# A nanobody against the ascorbate transporter subunits IICB

Our target is the PTS system ascorbate-specific transporter subunits IICB from Bacillaceae, possibly just one domain of the protein.

Target sequence: MKKVLVVCSGGLGTSLVLKLQVKQHFHEWELDDVIVEQSDVSAASFMKADLIIGAKQVVQHLQVKETEILGLSFIADRALVKESLENANTVKRWRERV

Starting nanobody, numbered sequentially along the chain: QVQLVESGGGLVQAGGSLRLSCAASGSTSSIDANGWYRQAPGKERELVAAINRSASEIYYADSVKGRFTISRDNAKNTVYLQMNSLKPEDTAVYYCAADSDRRNKLYWGQGTQVTVSS

This is the structural model for those sequences.
Amino acid sequence: MKKVLVVCSGGLGTSLVLKLQVKQHFHEWELDDVIVEQSDVSAASFMKADLIIGAKQVVQHLQVKETEILGLSFIADRALVKESLENANTVKRWRERV
Amino acid sequence: QVQLVESGGGLVQAGGSLRLSCAASGSTSSIDANGWYRQAPGKERELVAAINRSASEIYYADSVKGRFTISRDNAKNTVYLQMNSLKPEDTAVYYCAADSDRRNKLYWGQGTQVTVSS
């Protein structure tokens, strides 16, 4: 199972744009078997995931075993989101096996 | 499971307005969020506006803030994009997207062409 958590600080869906962009990029890369879910920061430590992505100030202190964490300086920057995902070790491994 | 059909595109002069519609059918109760994307020739598809089911969260790209308005009519299972003060750089194919709690991939419509002449 391949799973990404999109993490926000308030649960208000400030990660709406990030979730939609992550799903867009994974579809474009033919990573159709990746589950993308929203979570708040307090729940993220209790959820199993391969990758956590969110605003840097939200995720910078998370430490979750066997989970790669991507902190973004600006979640609405489409190019930054794409670059961060492309450079993530988890995503590189998923793309090399396709 | 979910089908999306866009309408309302066309040719308009700069400064004009268009209203795009995205009618959803199928398992529409599973839709958590909708987005409008656009793609100009030679460019990547970009998210322009998004709205969640309750309309409590709305996003606009900086390039369209104050000019475009996303809204939804849950009774008709339809999402709208009101585009005002159109500019030639808004010329693109506009795609409706839906995010479902039952599927990992986004649902996409076929797209509708918007052309803004100067």

Every structure and outcome you will meet here is a computer prediction, and none has been measured.

## 1. N104V + L106F

We begin in CDR3, with a pair that is predicted to bind more tightly than the starting design. Asn104 lay against the target's Val34 and Ile35. Valine instead nestles among Lys23, Phe26, His27, Asp32 and Val34, with a backbone hydrogen bond to Val34. Position 106 trades the target's Lys23 for Gln24 and His27.

The pose shifts too, and the binder's Asp32 gains a salt bridge to target Lys19. A small nonpolar side chain plausibly suits the site around 104, but we cannot divide the credit. This variant becomes the incumbent, our best design so far.

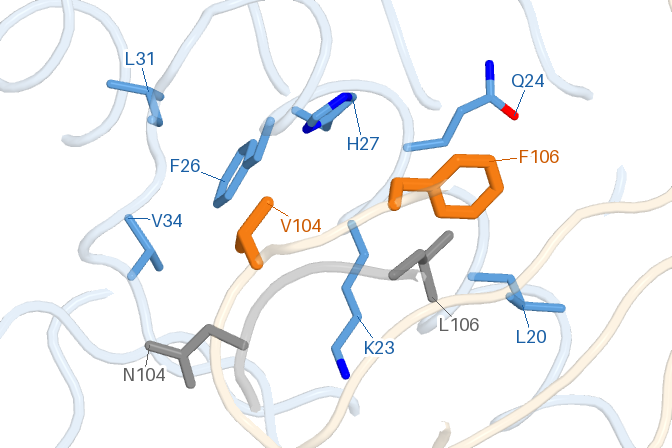
N104V + L106F near target Lys23, Phe26, His27 and Val34, with old side chains gray, new ones orange and target residues blue. Throughout, dashed lines are the polar contacts of just the one model drawn; the text goes by what most predictions agree on, which may be fewer bonds.

## 2. R102L + K105L

Put two leucines into CDR3, and predicted affinity falls sharply. Arg102, though close to the target's positive Lys3, made a salt bridge with Glu37 and a backbone hydrogen bond with Val36. Lys105 only grazed target His27. Leucine cannot keep that salt bridge, a likely cost, but the model finds no reliable pose for us to inspect.

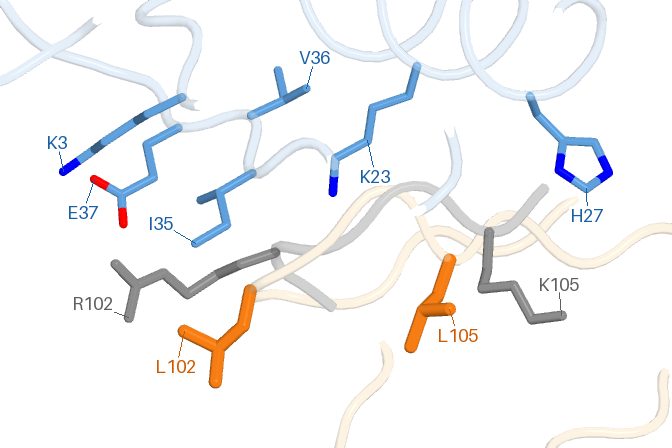
R102L + K105L, with target Lys3, His27, Val36 and Glu37.

## 3. A50I

This CDR2 mutation has a strongly negative predicted effect. Ala50 rested on the target's Leu16, and with isoleucine the binder has no convincing placement. A larger hydrophobic group beside a leucine sounds reasonable, and the contacts do not explain the result.

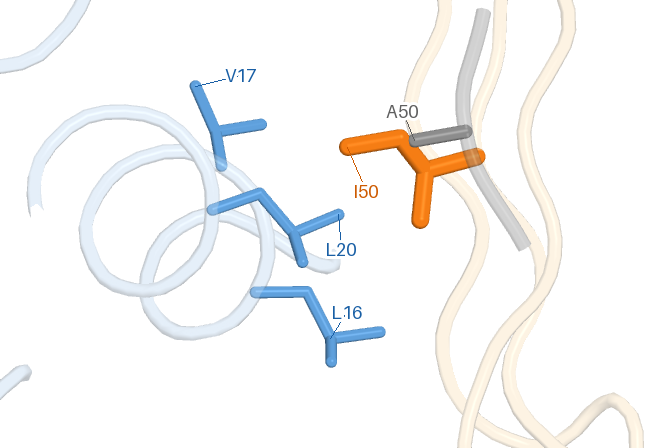
A50I beside target Leu16, Val17 and Leu20.

## 4. E57S

With serine at 57, the nanobody is predicted to bind much more weakly. Glu57, in CDR2, lay along target Leu16 and hydrogen-bonded to Gln38. Serine may be too short to do either, although that is an inference without a dependable pose.

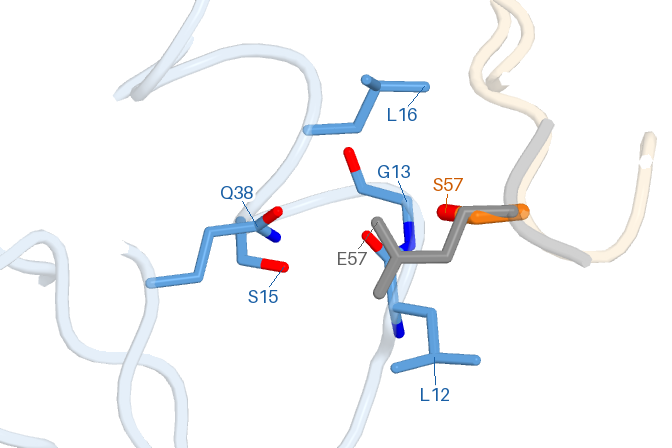
E57S, with target Gly13, Leu16 and Gln38.

## 5. D32M + K105V

Predicted affinity falls for this pair. Methionine removes the CDR1 charge that paired binder Asp32 with target Lys19, while valine replaces the lightly engaged Lys105. The salt bridge is the obvious suspect, but the new pose is uncertain and either mutation could be responsible.

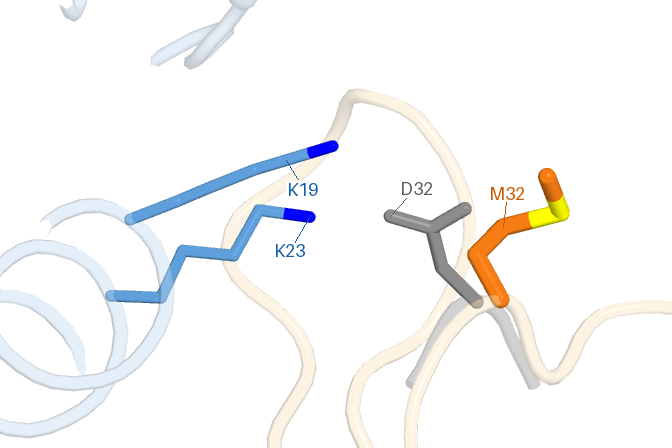
D32M near target Lys19 and Lys23.

## 6. N52Y + R102K

Here the predicted effect is strongly negative. Asn52 in CDR2 just brushed target Leu16, and tyrosine adds considerable bulk there. Lysine keeps the charge at 102, but may not reproduce arginine's geometry against target Glu37. No credible complex emerges to help us separate the two.

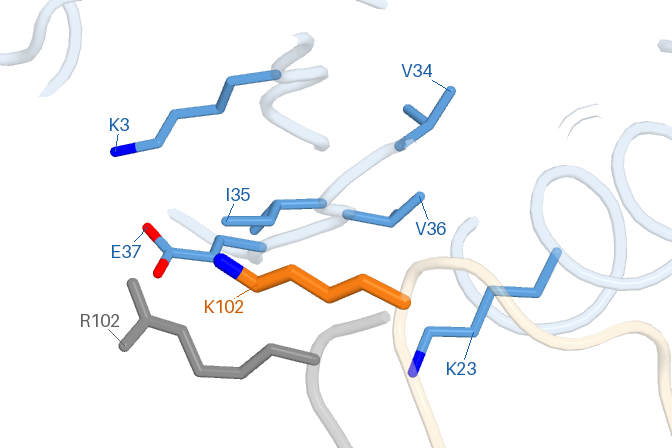
R102K laid onto the earlier design's pose, with target Lys3, Val36 and Glu37.

## 7. I51E + V104W

This variant is predicted to bind more weakly. Ile51 in CDR2 hardly met target Leu16, but this position usually faces the nanobody's core, where a charge is costly. Tryptophan may also be too large for valine's place beside target Phe26 and His27. With the pose unresolved, both remain possibilities.

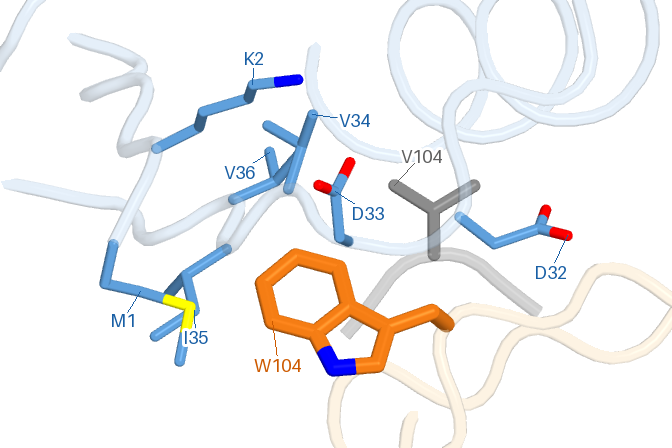
V104W laid onto the earlier design's pose, with target Asp32, Asp33, Val34 and Ile35.

## 8. N34P + E57F

Again predicted affinity falls steeply. The binder's Asn34, in CDR1, had only glancing contact with target Leu20, but proline could disturb the backbone there. Phenylalanine gives up Glu57's hydrogen bond to target Gln38. The model cannot settle on a pose, and our incumbent is still variant 1.

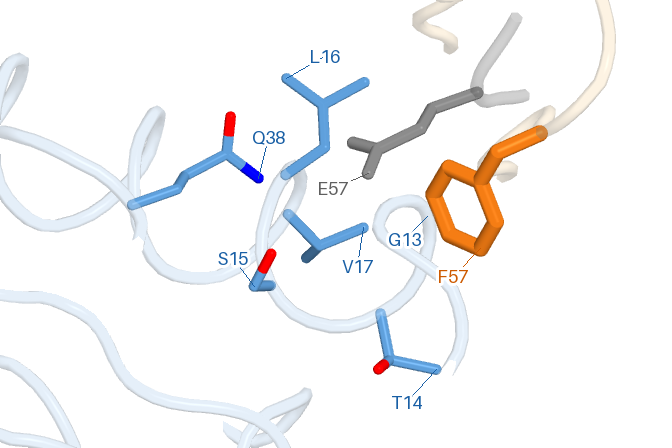
E57F, with target Gly13, Leu16, Val17 and Gln38.

## 9. R53S + F106L

Now we change CDR2 and restore the original leucine at 106, and the predicted effect is positive. Neither arginine nor serine at 53 holds a steady contact with the target. Leu106 leaves phenylalanine's partners, target Gln24 and His27, and rests on Lys23. Elsewhere, binder Asp99 gains a salt bridge to target Lys19, and binder Leu47 reaches Leu20.

Removing an arginine might help against a lysine-bearing surface, but its effect is not isolated. What we do learn is that Phe106 is dispensable here. This is the new incumbent, carrying N104V + R53S.

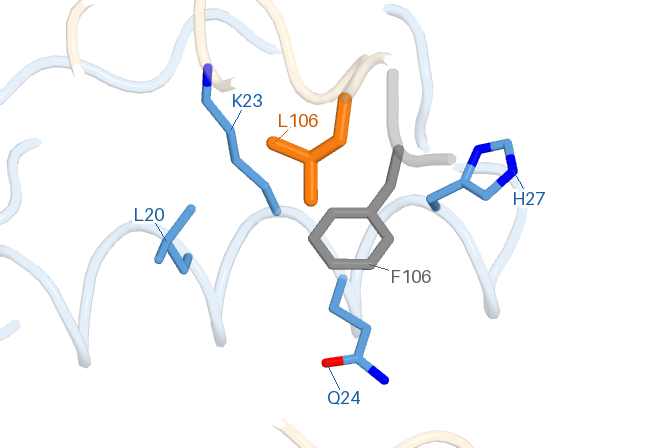
F106L among target Leu20, Lys23, Gln24 and His27.

## 10. A50Y

With tyrosine at 50, predicted affinity falls a long way. Yet the ring touches target Leu20 as well as alanine's partner, Leu16. Look at the surroundings, though: binder Asp32 loses its salt bridge to target Lys19, which pairs with binder Asp101 instead, and Asp99 comes off Leu20. The ring may fit only by displacing its neighbors, so added contact need not mean a better interface.

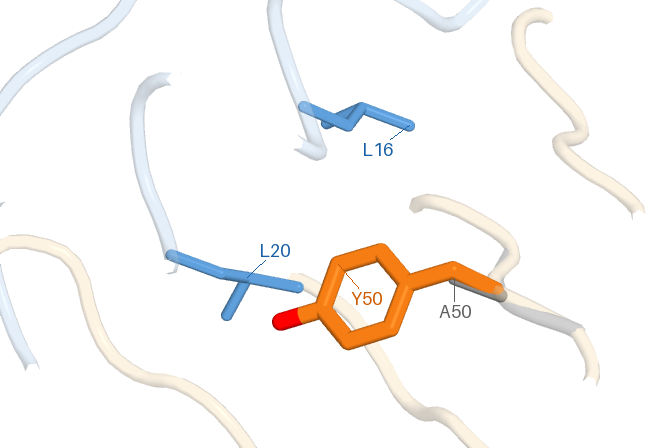
A50Y with target Leu16 and Leu20, the old binder laid onto the new pose.

## 11. Y59N

Predicted affinity is essentially unchanged. Asparagine at this CDR2 position touches target Val17, just as tyrosine did, so the ring seems optional. Notice that the salt bridge from binder Asp32 to target Lys19 disappears at no evident cost, which cautions us against leaning on it to explain other results. We keep Tyr59.

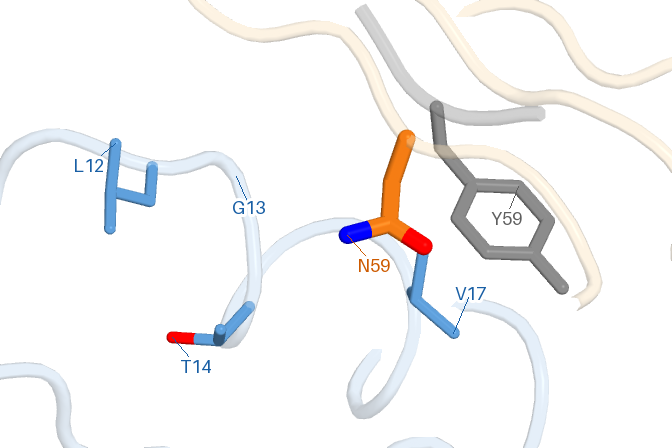
Y59N near target Gly13, Thr14 and Val17.

## 12. K105D

Reversing this CDR3 charge has a large negative predicted effect, and leaves no trustworthy pose. Lys105 only skimmed target Lys23, so direct contacts explain little. Aspartate might be repelled by the target's nearby Asp32, or might unsettle a loop that already holds Asp99 and Asp101.

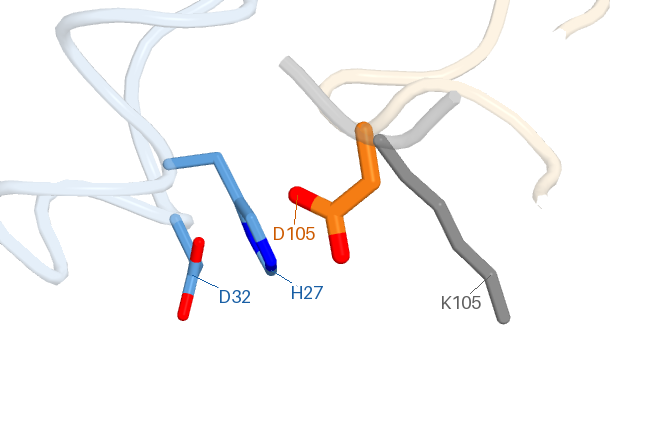
K105D, with target His27 and Asp32.

## 13. D101L

The leucine variant is predicted to bind far more weakly. Asp101 met target Lys23 through a backbone hydrogen bond, which leucine could in principle keep, yet no stable placement is found. Perhaps the aspartate side chain helps shape CDR3 or complements the target's lysines from a distance.

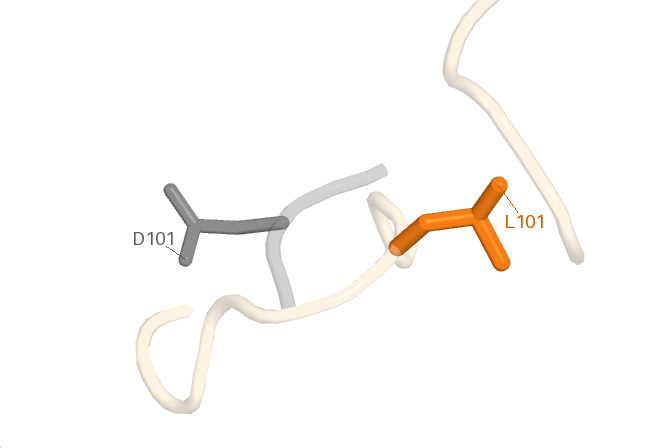
D101L, with no target residue close enough to be drawn.

## 14. A50I

We return to isoleucine at 50, and this time predicted affinity rises. Where alanine reached only target Leu16, isoleucine spans Leu16, Val17 and Leu20, a hydrophobic patch on a helix. The binder's framework Tyr37 gains a hydrogen bond to target Gln24, and binder Asn52 settles onto Leu16, although Leu47 lets go of Leu20.

Remember that this same mutation was strongly unfavorable in variant 3, alongside Arg53 and Phe106. Isoleucine appears to fill the patch well, but its benefit depends on the background, and the contacts do not tell us why. It joins N104V + R53S in the incumbent.

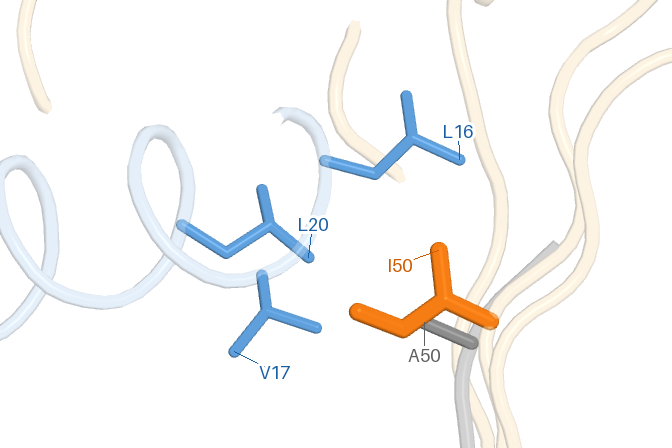
A50I against target Leu16, Val17 and Leu20.

## 15. R103D + V104D

Two aspartates in CDR3 give a strongly negative predicted effect. Arg103 lay along target Asp33, Val34 and Ile35, while Val104 sat beside Phe26 and Asp32. The variant has no well-defined pose. We may infer that negative charges are unwelcome next to this acidic loop, especially in a partly nonpolar site.

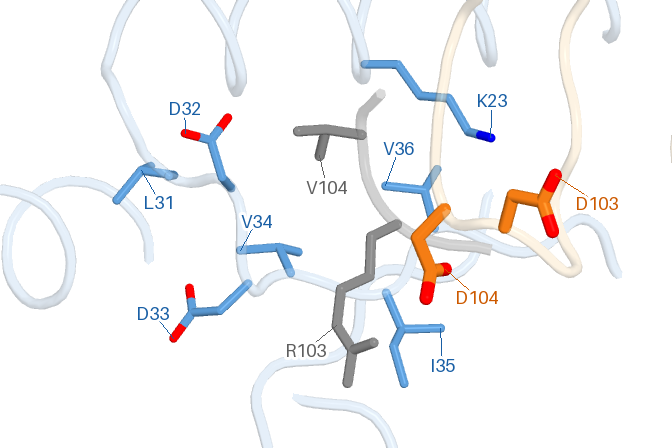
R103D + V104D laid onto the earlier design's pose, with target Asp32, Asp33, Val34 and Ile35.

## 16. I50A + V104N

Undo two of the incumbent's mutations, and the design is predicted to bind much more weakly. Ala50 retreats to target Leu16 alone. Asn104 hydrogen-bonds to the backbone of target Val34 but loses valine's packing. Some of the starting design's framework contacts return, including binder Glu44 with target Lys82, evidently without compensating. That supports Ile50 and Val104 as a pair.

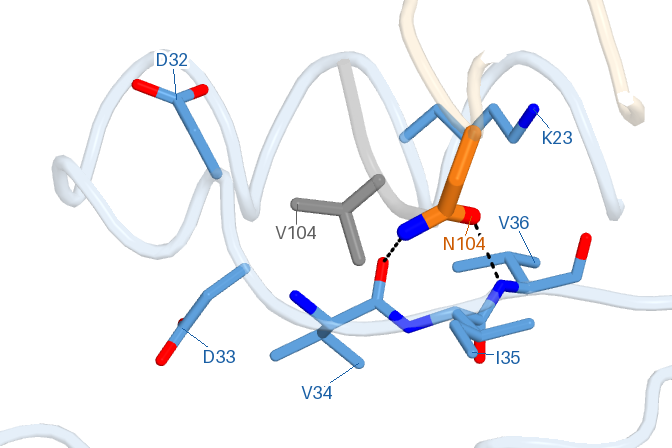
V104N with target Lys23, Asp32 and Val34, the old binder laid onto the new pose.

## 17. R102M + V104L

Predicted affinity falls markedly. Met102 has no lasting target contact, so both the Glu37 salt bridge and the Val36 backbone bond are gone. Leu104 keeps most of valine's neighbors but loses target Val34. Farther off, binder Tyr37 releases target Gln24 and Ile50 leaves Val17, suggesting that a change in CDR3 can loosen the wider interface.

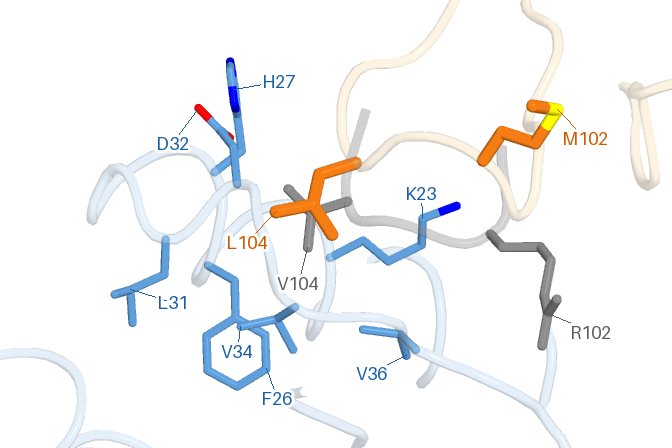
R102M + V104L, with target Lys23, Phe26, His27, Val34 and Val36.

## 18. D101N + R103G

For this pair, the predicted effect is large and negative. Asn101 no longer engages the target consistently. Gly103 keeps the backbone hydrogen bond to target Lys23, but loses arginine's packing on Asp33, Val34 and Ile35. Even the unchanged Arg102 loses its backbone bond to target Val36. A more flexible loop could account for this, though neither mutation is isolated.

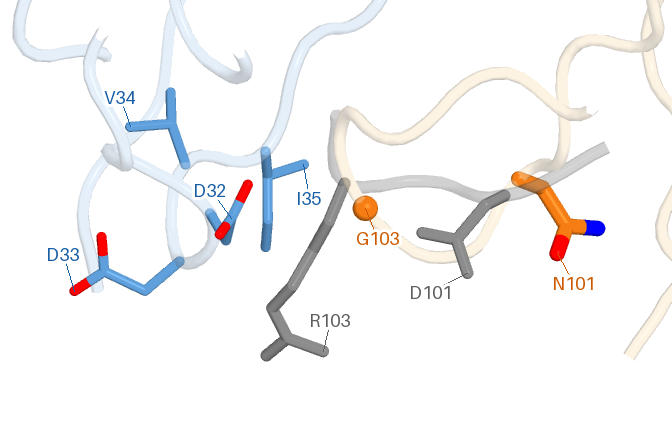
D101N + R103G near target Asp32, Asp33, Val34 and Ile35.

## 19. I58L + R102Y

This variant is predicted to bind considerably more weakly. In CDR2, leucine at 58 brushes target Gly13 just as isoleucine did. Tyr102, however, drops arginine's links to target Val36 and Glu37, and binder Tyr37 again leaves Gln24. Position 102 is the likelier cause: every variant replacing its arginine has fared much worse, although always with a second mutation.

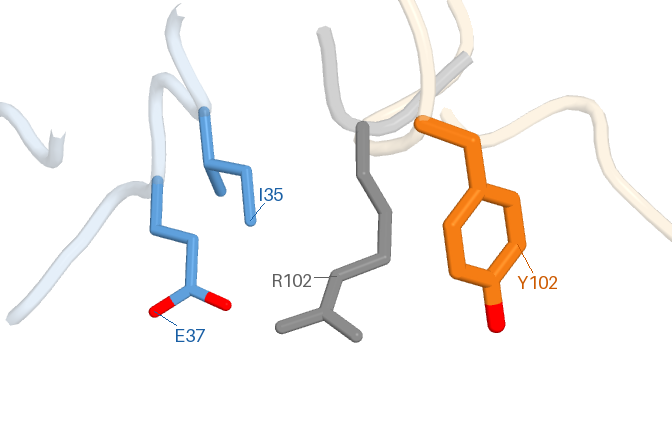
R102Y beside target Ile35 and Glu37.

## What this target wants

The best design overall is variant 14, carrying A50I + R53S + N104V. It is predicted to bind much more tightly than the starting nanobody, with moderate confidence in the modelled interface.

Final sequence: QVQLVESGGGLVQAGGSLRLSCAASGSTSSIDANGWYRQAPGKERELVAIINSSASEIYYADSVKGRFTISRDNAKNTVYLQMNSLKPEDTAVYYCAADSDRRVKLYWGQGTQVTVSS

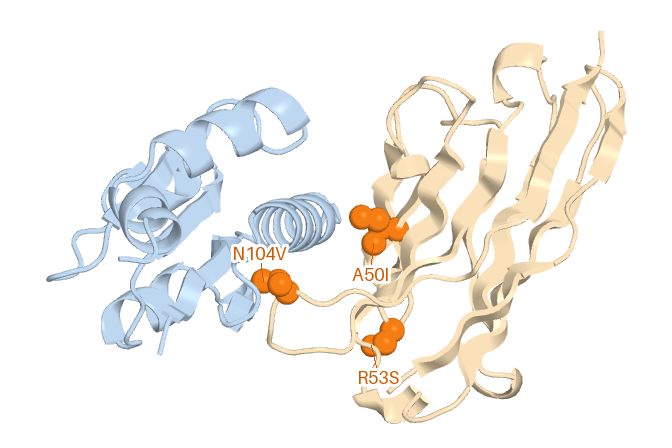
The final complex, with the target pale blue, the binder pale orange and side chains that differ from the start as orange spheres.

So what should you take away? The predictions favor two nonpolar anchors of the right size. Binder Ile50 covers target Leu16, Val17 and Leu20, given a background with Ser53 and Leu106. Binder Val104 fits among target Lys23, Phe26, His27, Asp32 and Val34. Around them, binder Leu106 rests on target Leu20 and Gln24, and framework Tyr37 hydrogen-bonds to Gln24.

They also favor keeping CDR3's charges. Binder Asp99 pairs with target Lys19 and Lys23. Arg102 binds the target strand at Val36 and Glu37, Arg103 lies along the neighboring acidic loop, and Asp101 matters more than its contacts suggest. In CDR2, glutamate is preferred to serine at 57, while 59 tolerates asparagine.

Finally, the predictions argue against tyrosine at 50, leucine at 101 and aspartate at 105. More tentatively, because the evidence comes from paired mutations, they discourage replacing Arg102, putting aspartate or glycine at 103, and making 104 larger or polar.